# Mutating a minibinder against a Halothiobacillus BLUF domain protein

Target, a BLUF domain-containing protein from Halothiobacillus: MLVRLLYVSKVSGHVGHDDVRMILAASQRNNGARGVSGLLMFNSGHFLQWLEGERRAVSERFARILQDERHTDVVIVDFAEVEARQFTDWQMGYLGEGSLNRDLFYRFSATEVFNPYALSGASAVALMLAARERARLLKSA

Starting binder, 84 residues: GKSLKELIEELLEIAEESDEESDEEVVVEVEDPENGPMPAVIPGGTPAERVKNALMALAVAAESGFSEEALKALAEKFVKVLQQ

Predicted complex (target, then binder):
Amino acid sequence: MLVRLLYVSKVSGHVGHDDVRMILAASQRNNGARGVSGLLMFNSGHFLQWLEGERRAVSERFARILQDERHTDVVIVDFAEVEARQFTDWQMGYLGEGSLNRDLFYRFSATEVFNPYALSGASAVALMLAARERARLLKSA
Amino acid sequence: GKSLKELIEELLEIAEESDEESDEEVVVEVEDPENGPMPAVIPGGTPAERVKNALMALAVAAESGFSEEALKALAEKFVKVLQQ
């Protein structure tokens, strides 16, 4: 069963030595997350991530996210059974801090202030699809 | 070649060697035979800001199950691009 899960979280301020240890530890773990595709956006101290794949695989990936100290205040903003993947060009993309501007967030938010916790599920989906298109354009340039 | 740890340490050194801001947004991509491609978009900024984004991208790749070889390739690309 193919599912989509979008979540928002706040980012811990532990960049540096903690990241080194976490990256090395993760590189040694076996690949339980295969078949999970999507996009992670990091902006204004928040993660917004789209996970899609087989229901058990997505659930297991999300459970690891809940245990990760870099994620606090984790909230699911959308979950659905889906008929087709939206991320077929790559496994997991990354859009770093500042890759999307305030004009894009304003299209999906009642204000110019980025607050991903206030997005409806539909708005979060639309925002992440716009982010996907941004990443596609940058890949092809 | 260099280990993943050594490459990450080089990135941390780049973050501390300069505060010169760059306007350049870069796209780095790695491919893993089992996981396919992972594009990482790193916006412009100070070396510290750009390295922060690079480390986040490496963490995402590691958590997504990319191989150590793919992680090393991605880290090598980041070192090359962010050294100017």

The site combined a target strand around Q91–L95, a hydrophobic patch with L40, F42 and F47, and helical surfaces around I23 and L138. The binder's second strand paired with the target strand, and its helices lay over the patch and target I23. All structures and binding outcomes here were predicted by computer, not measured.

Each step mutated the reference, the best design so far. Mutations were carried forward only when a variant became the new reference.

## The helix contacts and the strand edge

Step 1 made L58V and L71I, at binder helix positions touching target I23 and S27, respectively. This binder was predicted to be a comparable hit to the reference, which stayed in place. Both contacts survived, suggesting that these spots accept similar aliphatic side chains.

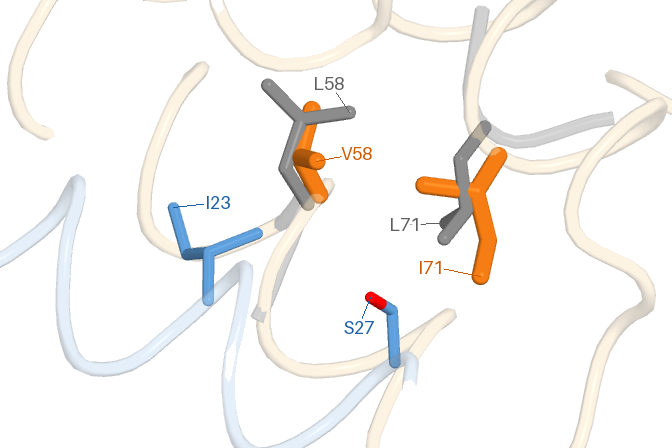
L58V and L71I beside target I23 and S27, with old side chains gray, new ones orange and target residues blue. Dashes in these pictures mark polar contacts in a single prediction; some don't hold up in repeat predictions, and the text doesn't count them.

Step 2 combined E25D and V41G. Binder loop residue E25 had touched target L138, while V41 had made backbone hydrogen bonds to target Y94 and G96 and rested against L95 and L138. Introducing the pair lowered predicted binding. D25 met target L100, and G41 only grazed the strand, without those bonds. Flexible glycine probably supported the pairing poorly.

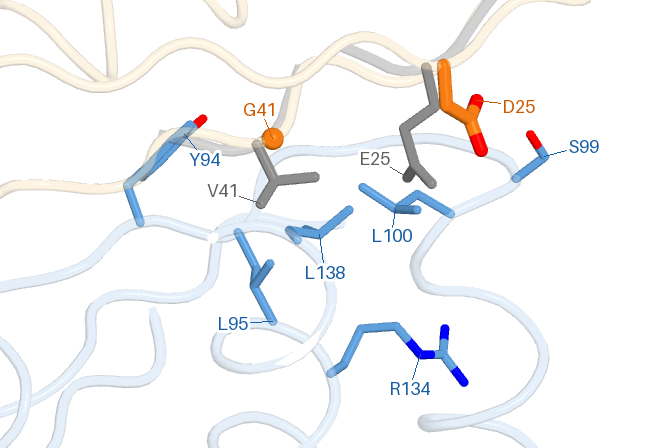
V41G and E25D near target Y94, L95, L100 and L138.

Step 3 made E25R and V60R, replacing the binder's loop contact with target L138 and its helix 2 contact with target L40. The computed result was a large loss relative to the reference. No reliable binding arrangement emerged. Burying arginine against leucine could be costly, though the charge reversal may also have mattered.

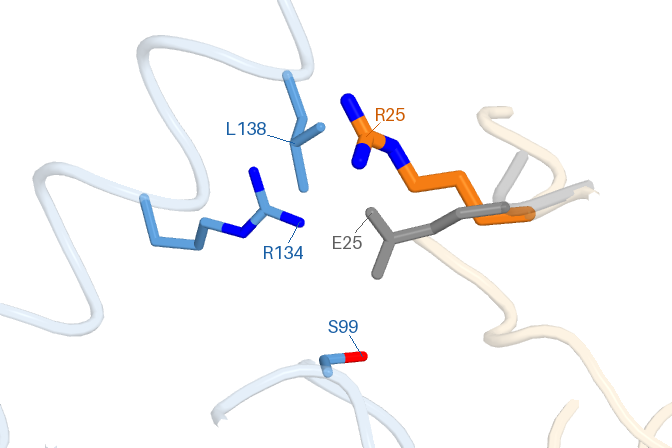
E25R, overlaid on the reference pose, near target S99, R134 and L138.

Step 4 paired V27E with P37W. Binder V27 had touched target L138 and K139, and P37 had lain against target W90 with a backbone bond to Q91. Seemingly, the variant's predicted affinity was lower. E27 kept only target L138, while W37 reached W90, L138 and K139 but lacked the Q91 bond. Binder E29 lost its salt bridge to target K139, perhaps displaced by the bulky ring.

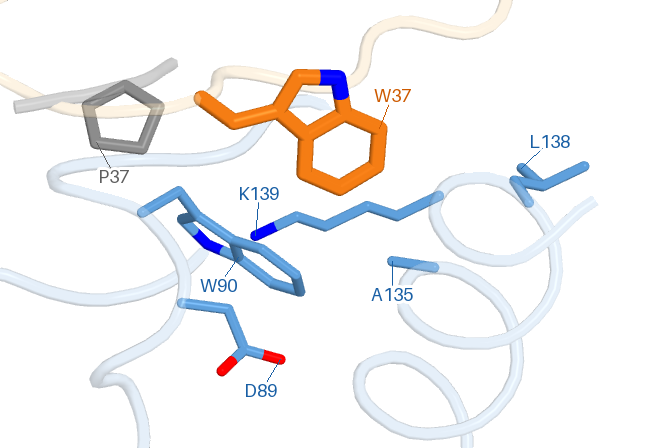
P37W among target W90, L138 and K139.

## The hydrophobic patch and its rim

Step 5 made E34K, M56Q and V60L. Binder E34 had touched target R34, M56 had nestled against target F42, F47 and Y94, and V60 had met target L40. Together they weakened predicted binding, and the binder's placement was uncertain. Polar glutamine among aromatic rings was one plausible cause, and lysine beside arginine another.

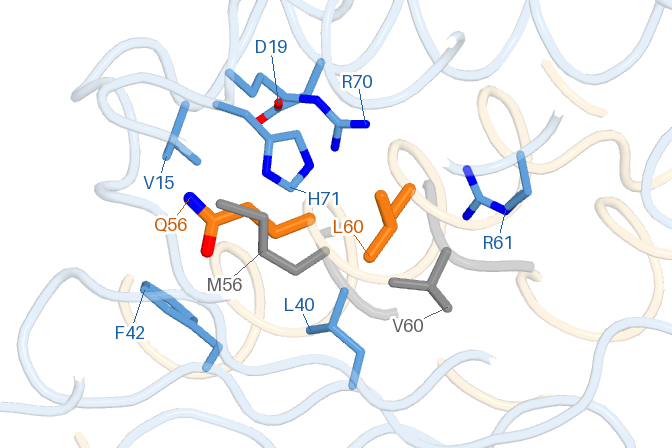
M56Q and V60L, overlaid on the reference pose, near target L40 and F42.

Step 6 combined E25Y, at the contact with target L138, and N53K. Binder N53, in helix 2, had hydrogen-bonded to target Y94 and the E97 backbone. Modelled recognition of the target was far poorer, with no dependable pose. Lysine may have been unable to reproduce the short amide's bonds.

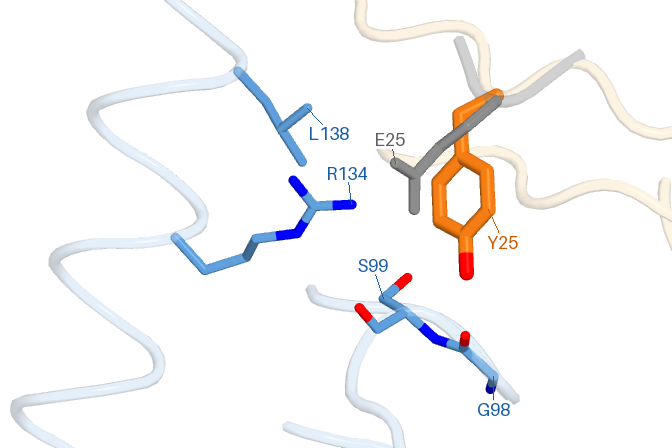
E25Y, overlaid on the reference pose, near target G98, R134 and L138.

Step 7 made E25Y, E34W and L58S, where the binder had touched target L138, R34 and I23, respectively. This binder was predicted to be a much weaker hit and could not be placed reliably. Serine probably covered target I23 less well than leucine or valine, but the new aromatics could also have contributed.

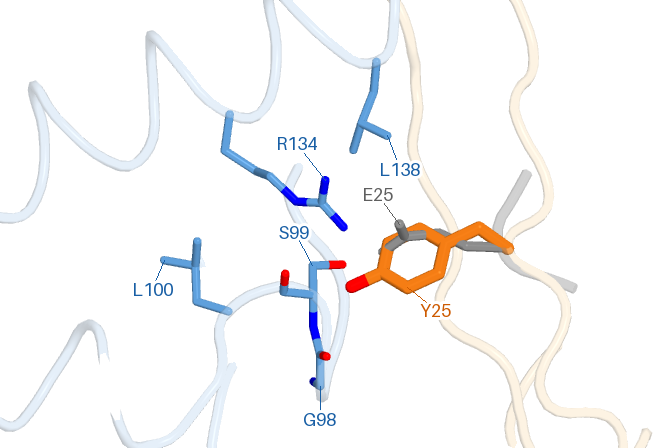
E25Y, overlaid on the reference pose, near target L100, R134 and L138.

Step 8 made V41L, at the binder strand position bonded to target Y94 and G96, and A57Y, at a helix position touching target Y94. Introducing both left predicted binding about intact, and the reference stayed. The pose shifted: Y57 reached target F42 and F47, while L41 touched Y94 without the backbone bonds. New aromatic packing may have offset the lost pairing.

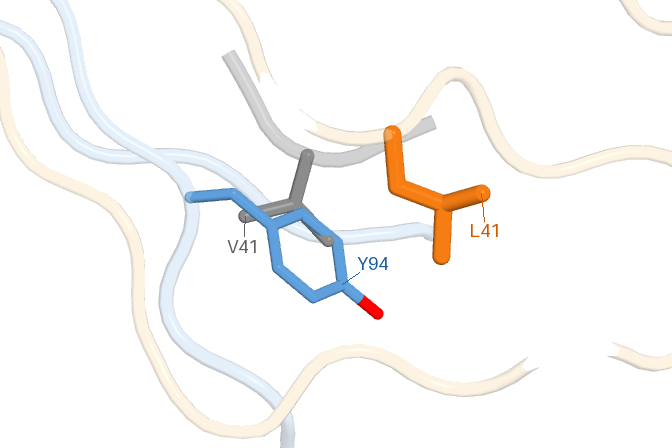
V41L beside target Y94, with the old binder overlaid on the new pose.

Step 9 combined E25R, E29G and N53E. These binder positions had supplied the contact with target L138, the salt bridge to K139 and the bonds to Y94 and E97. The computed result was a large loss, with no trustworthy complex. Glycine cannot form a salt bridge and glutamate cannot normally donate to a backbone carbonyl, so several anchors may have failed together.

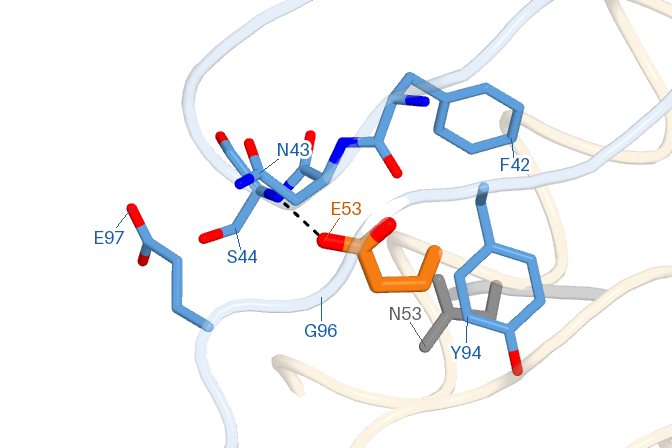
N53E near target Y94, G96 and E97.

Step 10 made M38W, A57R and L58E, at binder positions touching target M92, Y94 and I23, respectively. The variant's predicted affinity appeared far lower, and its pose was unresolved. Placing charges on the helix's hydrophobic face was a likely cause, and tryptophan's own effect could not be separated.

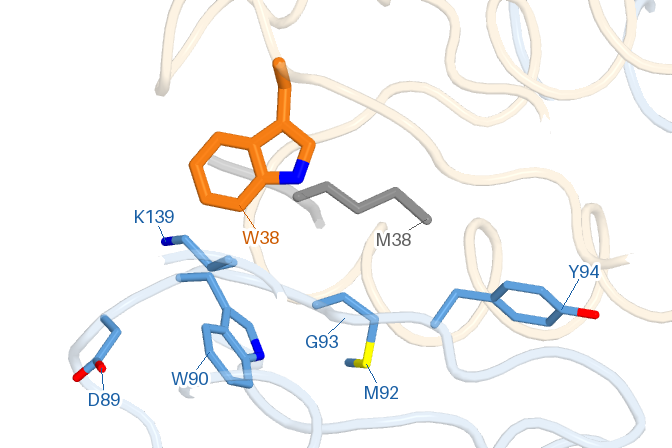
M38W, overlaid on the reference pose, near target W90, M92 and Y94.

## Around target M92 and I23

Step 11 paired M38F with A59M. Binder M38 had touched target M92, while A59 in helix 2 had scarcely reached target I23 and R70. The pair strengthened predicted binding and became the reference. F38 spread across target M92, G93 and Y94, and M59 lay against M22, I23 and R70. Both probably filled underused surface.

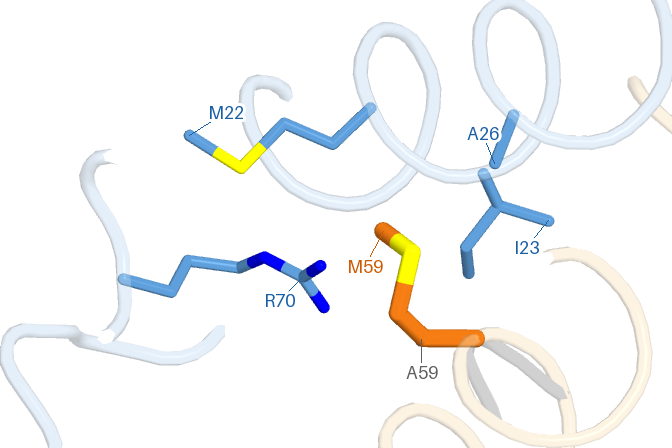
A59M beside target M22, I23, A26 and R70.

Step 12 made A48Q and F66R. Binder A48 had no steady target contact, and loop residue F66 had rested on target Q91. Modelled recognition was far poorer. Q48 still made no steady contact, R66 only brushed target Q91 and M92, and binder P37 lost its backbone bond to target Q91. Losing the ring seemed the likelier cause, although an effect of Q48 on the fold remained possible.

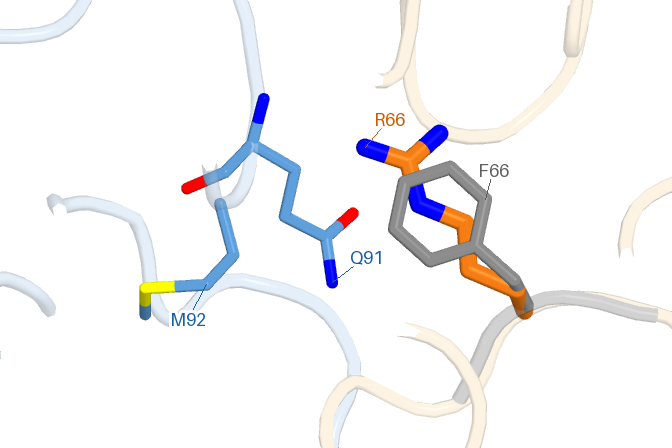
F66R beside target Q91 and M92.

Step 13 combined N35S and F66Y. Binder N35 now only grazed target R34 and Q91, and F66 lay against target Q91. This binder was predicted to be a stronger hit and became the reference. S35 made a backbone bond to target Q91, while P37 lost its own. Y66 kept the ring contact and hydrogen-bonded to the backbone of target Q91 and M92, suggesting a use for its hydroxyl.

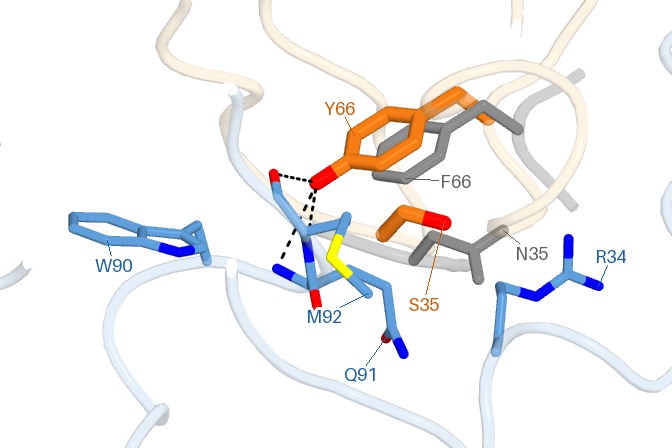
F66Y and N35S near target R34, W90, Q91 and M92.

## Helix 2 and the flanking contacts

Step 14 made A57L and E63T. Binder A57 had touched target Y94, and E63 had a backbone hydrogen bond with target R61 but sat near the like-charged D68. Introducing both sharply lowered predicted binding. The pose shifted, with L57 against target F42 and M92, and T63 touching I65 and bonding to D68. As in step 8, enlarging position 57 accompanied a shift, but here the new contacts apparently did not compensate.

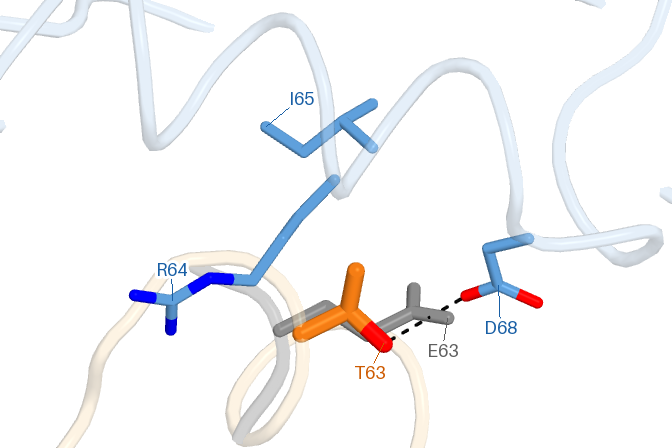
E63T near target R64, I65 and D68, with the old binder overlaid on the new pose.

Step 15 paired E25I with E29W. Binder E25 now skimmed target G98 and L100, and E29 formed a salt bridge with target K139. The computed result was a loss. I25 touched target L100, and W29 touched W90 and K139. The added packing probably did not repay the missing charge pair.

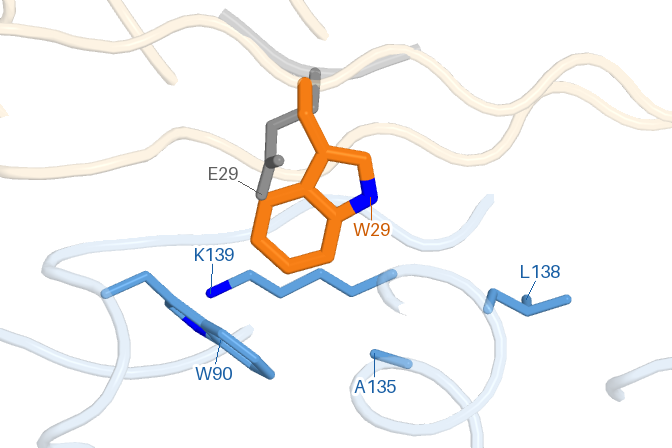
E29W near target W90, L138 and K139.

Step 16 made A57V, A62E and E63Q in binder helix 2. A57 had touched target Y94, A62 had faced target A26 and S27, and E63 had bonded to target R61. Predicted affinity seemed far lower, and no credible pose was found. Glutamate may have crowded the close approach between the helices, though no mutation was isolated.

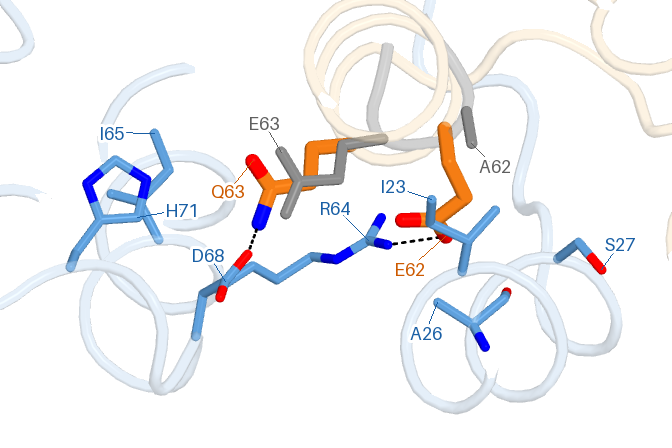
A62E and E63Q near target A26, S27 and D68.

Step 17 combined A40L and A62V. Binder strand residue A40 had lightly touched target Y94, and A62 had sat against target A26 and S27. The pair greatly weakened predicted binding and left the placement uncertain. Together with step 16, this hinted at little room around position 62, although L40 might also have crowded the strand.

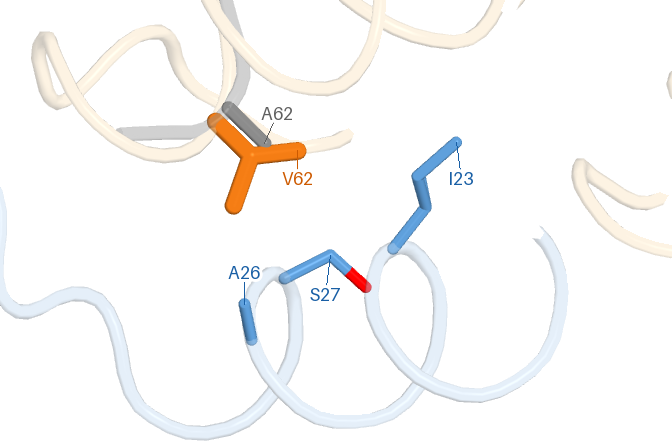
A62V beside target I23, A26 and S27.

## The paired strand and its neighbors

Step 18 made the reversion S35N along with M59L. Binder S35 had a backbone bond to target Q91, and M59 had touched target M22, I23, A26 and R70. Modelled recognition was poorer. N35 still hydrogen-bonded to target Q91, but not backbone to backbone, and Y66 lost its bond there. L59 missed target A26. Either looser pairing or leucine's shorter reach could have been responsible.

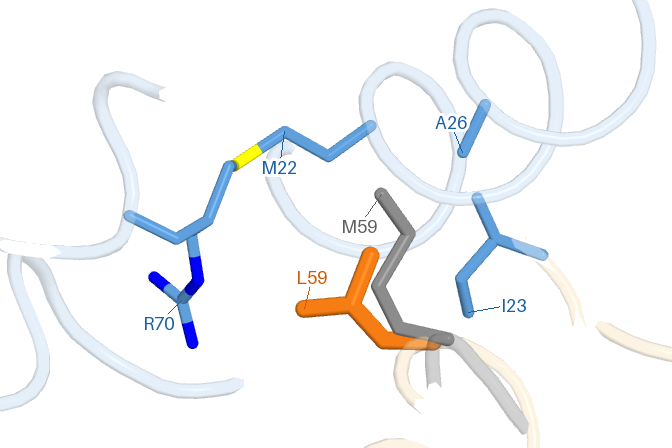
M59L beside target M22, I23, A26 and R70.

Step 19 made P37S, P39L and E63G. Both binder prolines had touched target W90, and P39 also met G93 and bonded to the Y94 backbone. Binder E63 had bonded to target R61, close to D68. This binder was predicted to be a stronger hit and became the reference.

S37 made backbone bonds with target Q91 and M92, and L39 did so with M92 and Y94 while touching W90 and K139. S35 lost its backbone bond, and G63 hardly reached target R61. Proline lacks a backbone NH, so replacing it probably improved strand pairing. Removing the acid near target D68 may also have helped, although steps 14 and 16 had done so without a predicted gain.

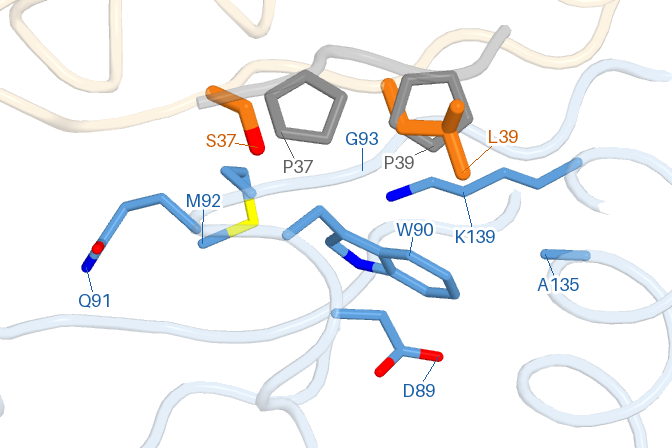
P39L and P37S along target W90, Q91, M92 and G93.

## What the target asks of a binder

The best design, predicted to bind far better than the start and with a confidently modelled interface, was: GKSLKELIEELLEIAEESDEESDEEVVVEVEDPESGSFLAVIPGGTPAERVKNALMALMVAAGSGYSEEALKALAEKFVKVLQQ

It carried N35S, P37S, M38F, P39L, A59M, E63G and F66Y.

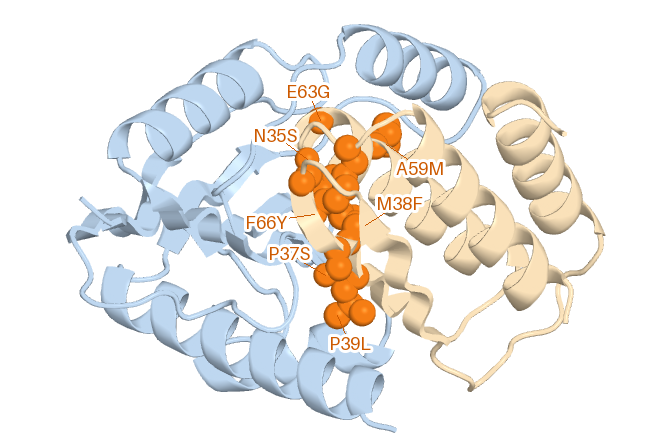
The final complex, with the target pale blue, the binder pale orange and side chains that differ from the start as orange spheres.

Mutations always came in groups, so preferences at single positions remained inferences. The predictions favored a binder strand paired with target Q91–G96, with free backbone NH groups at 37 and 39, phenylalanine at 38 and valine at 41. They also favored a hydrophobic helix face: M56 and V60 on the target's patch, an aliphatic residue at 58 against target I23, and the long M59 beside it. Polar anchors completed the interface, with binder N53 bonding to target Y94 and E97, Y66 to the target M92 backbone, and E29 to target K139.

The predictions argued against charged or polar replacements at binder positions 56–58 and 60, lysine or glutamate at 53, glycine at 41, arginine at 66, and side chains larger than alanine at 62. Alanine was the safest choice at 57, where added bulk tended to move or unsettle the binder.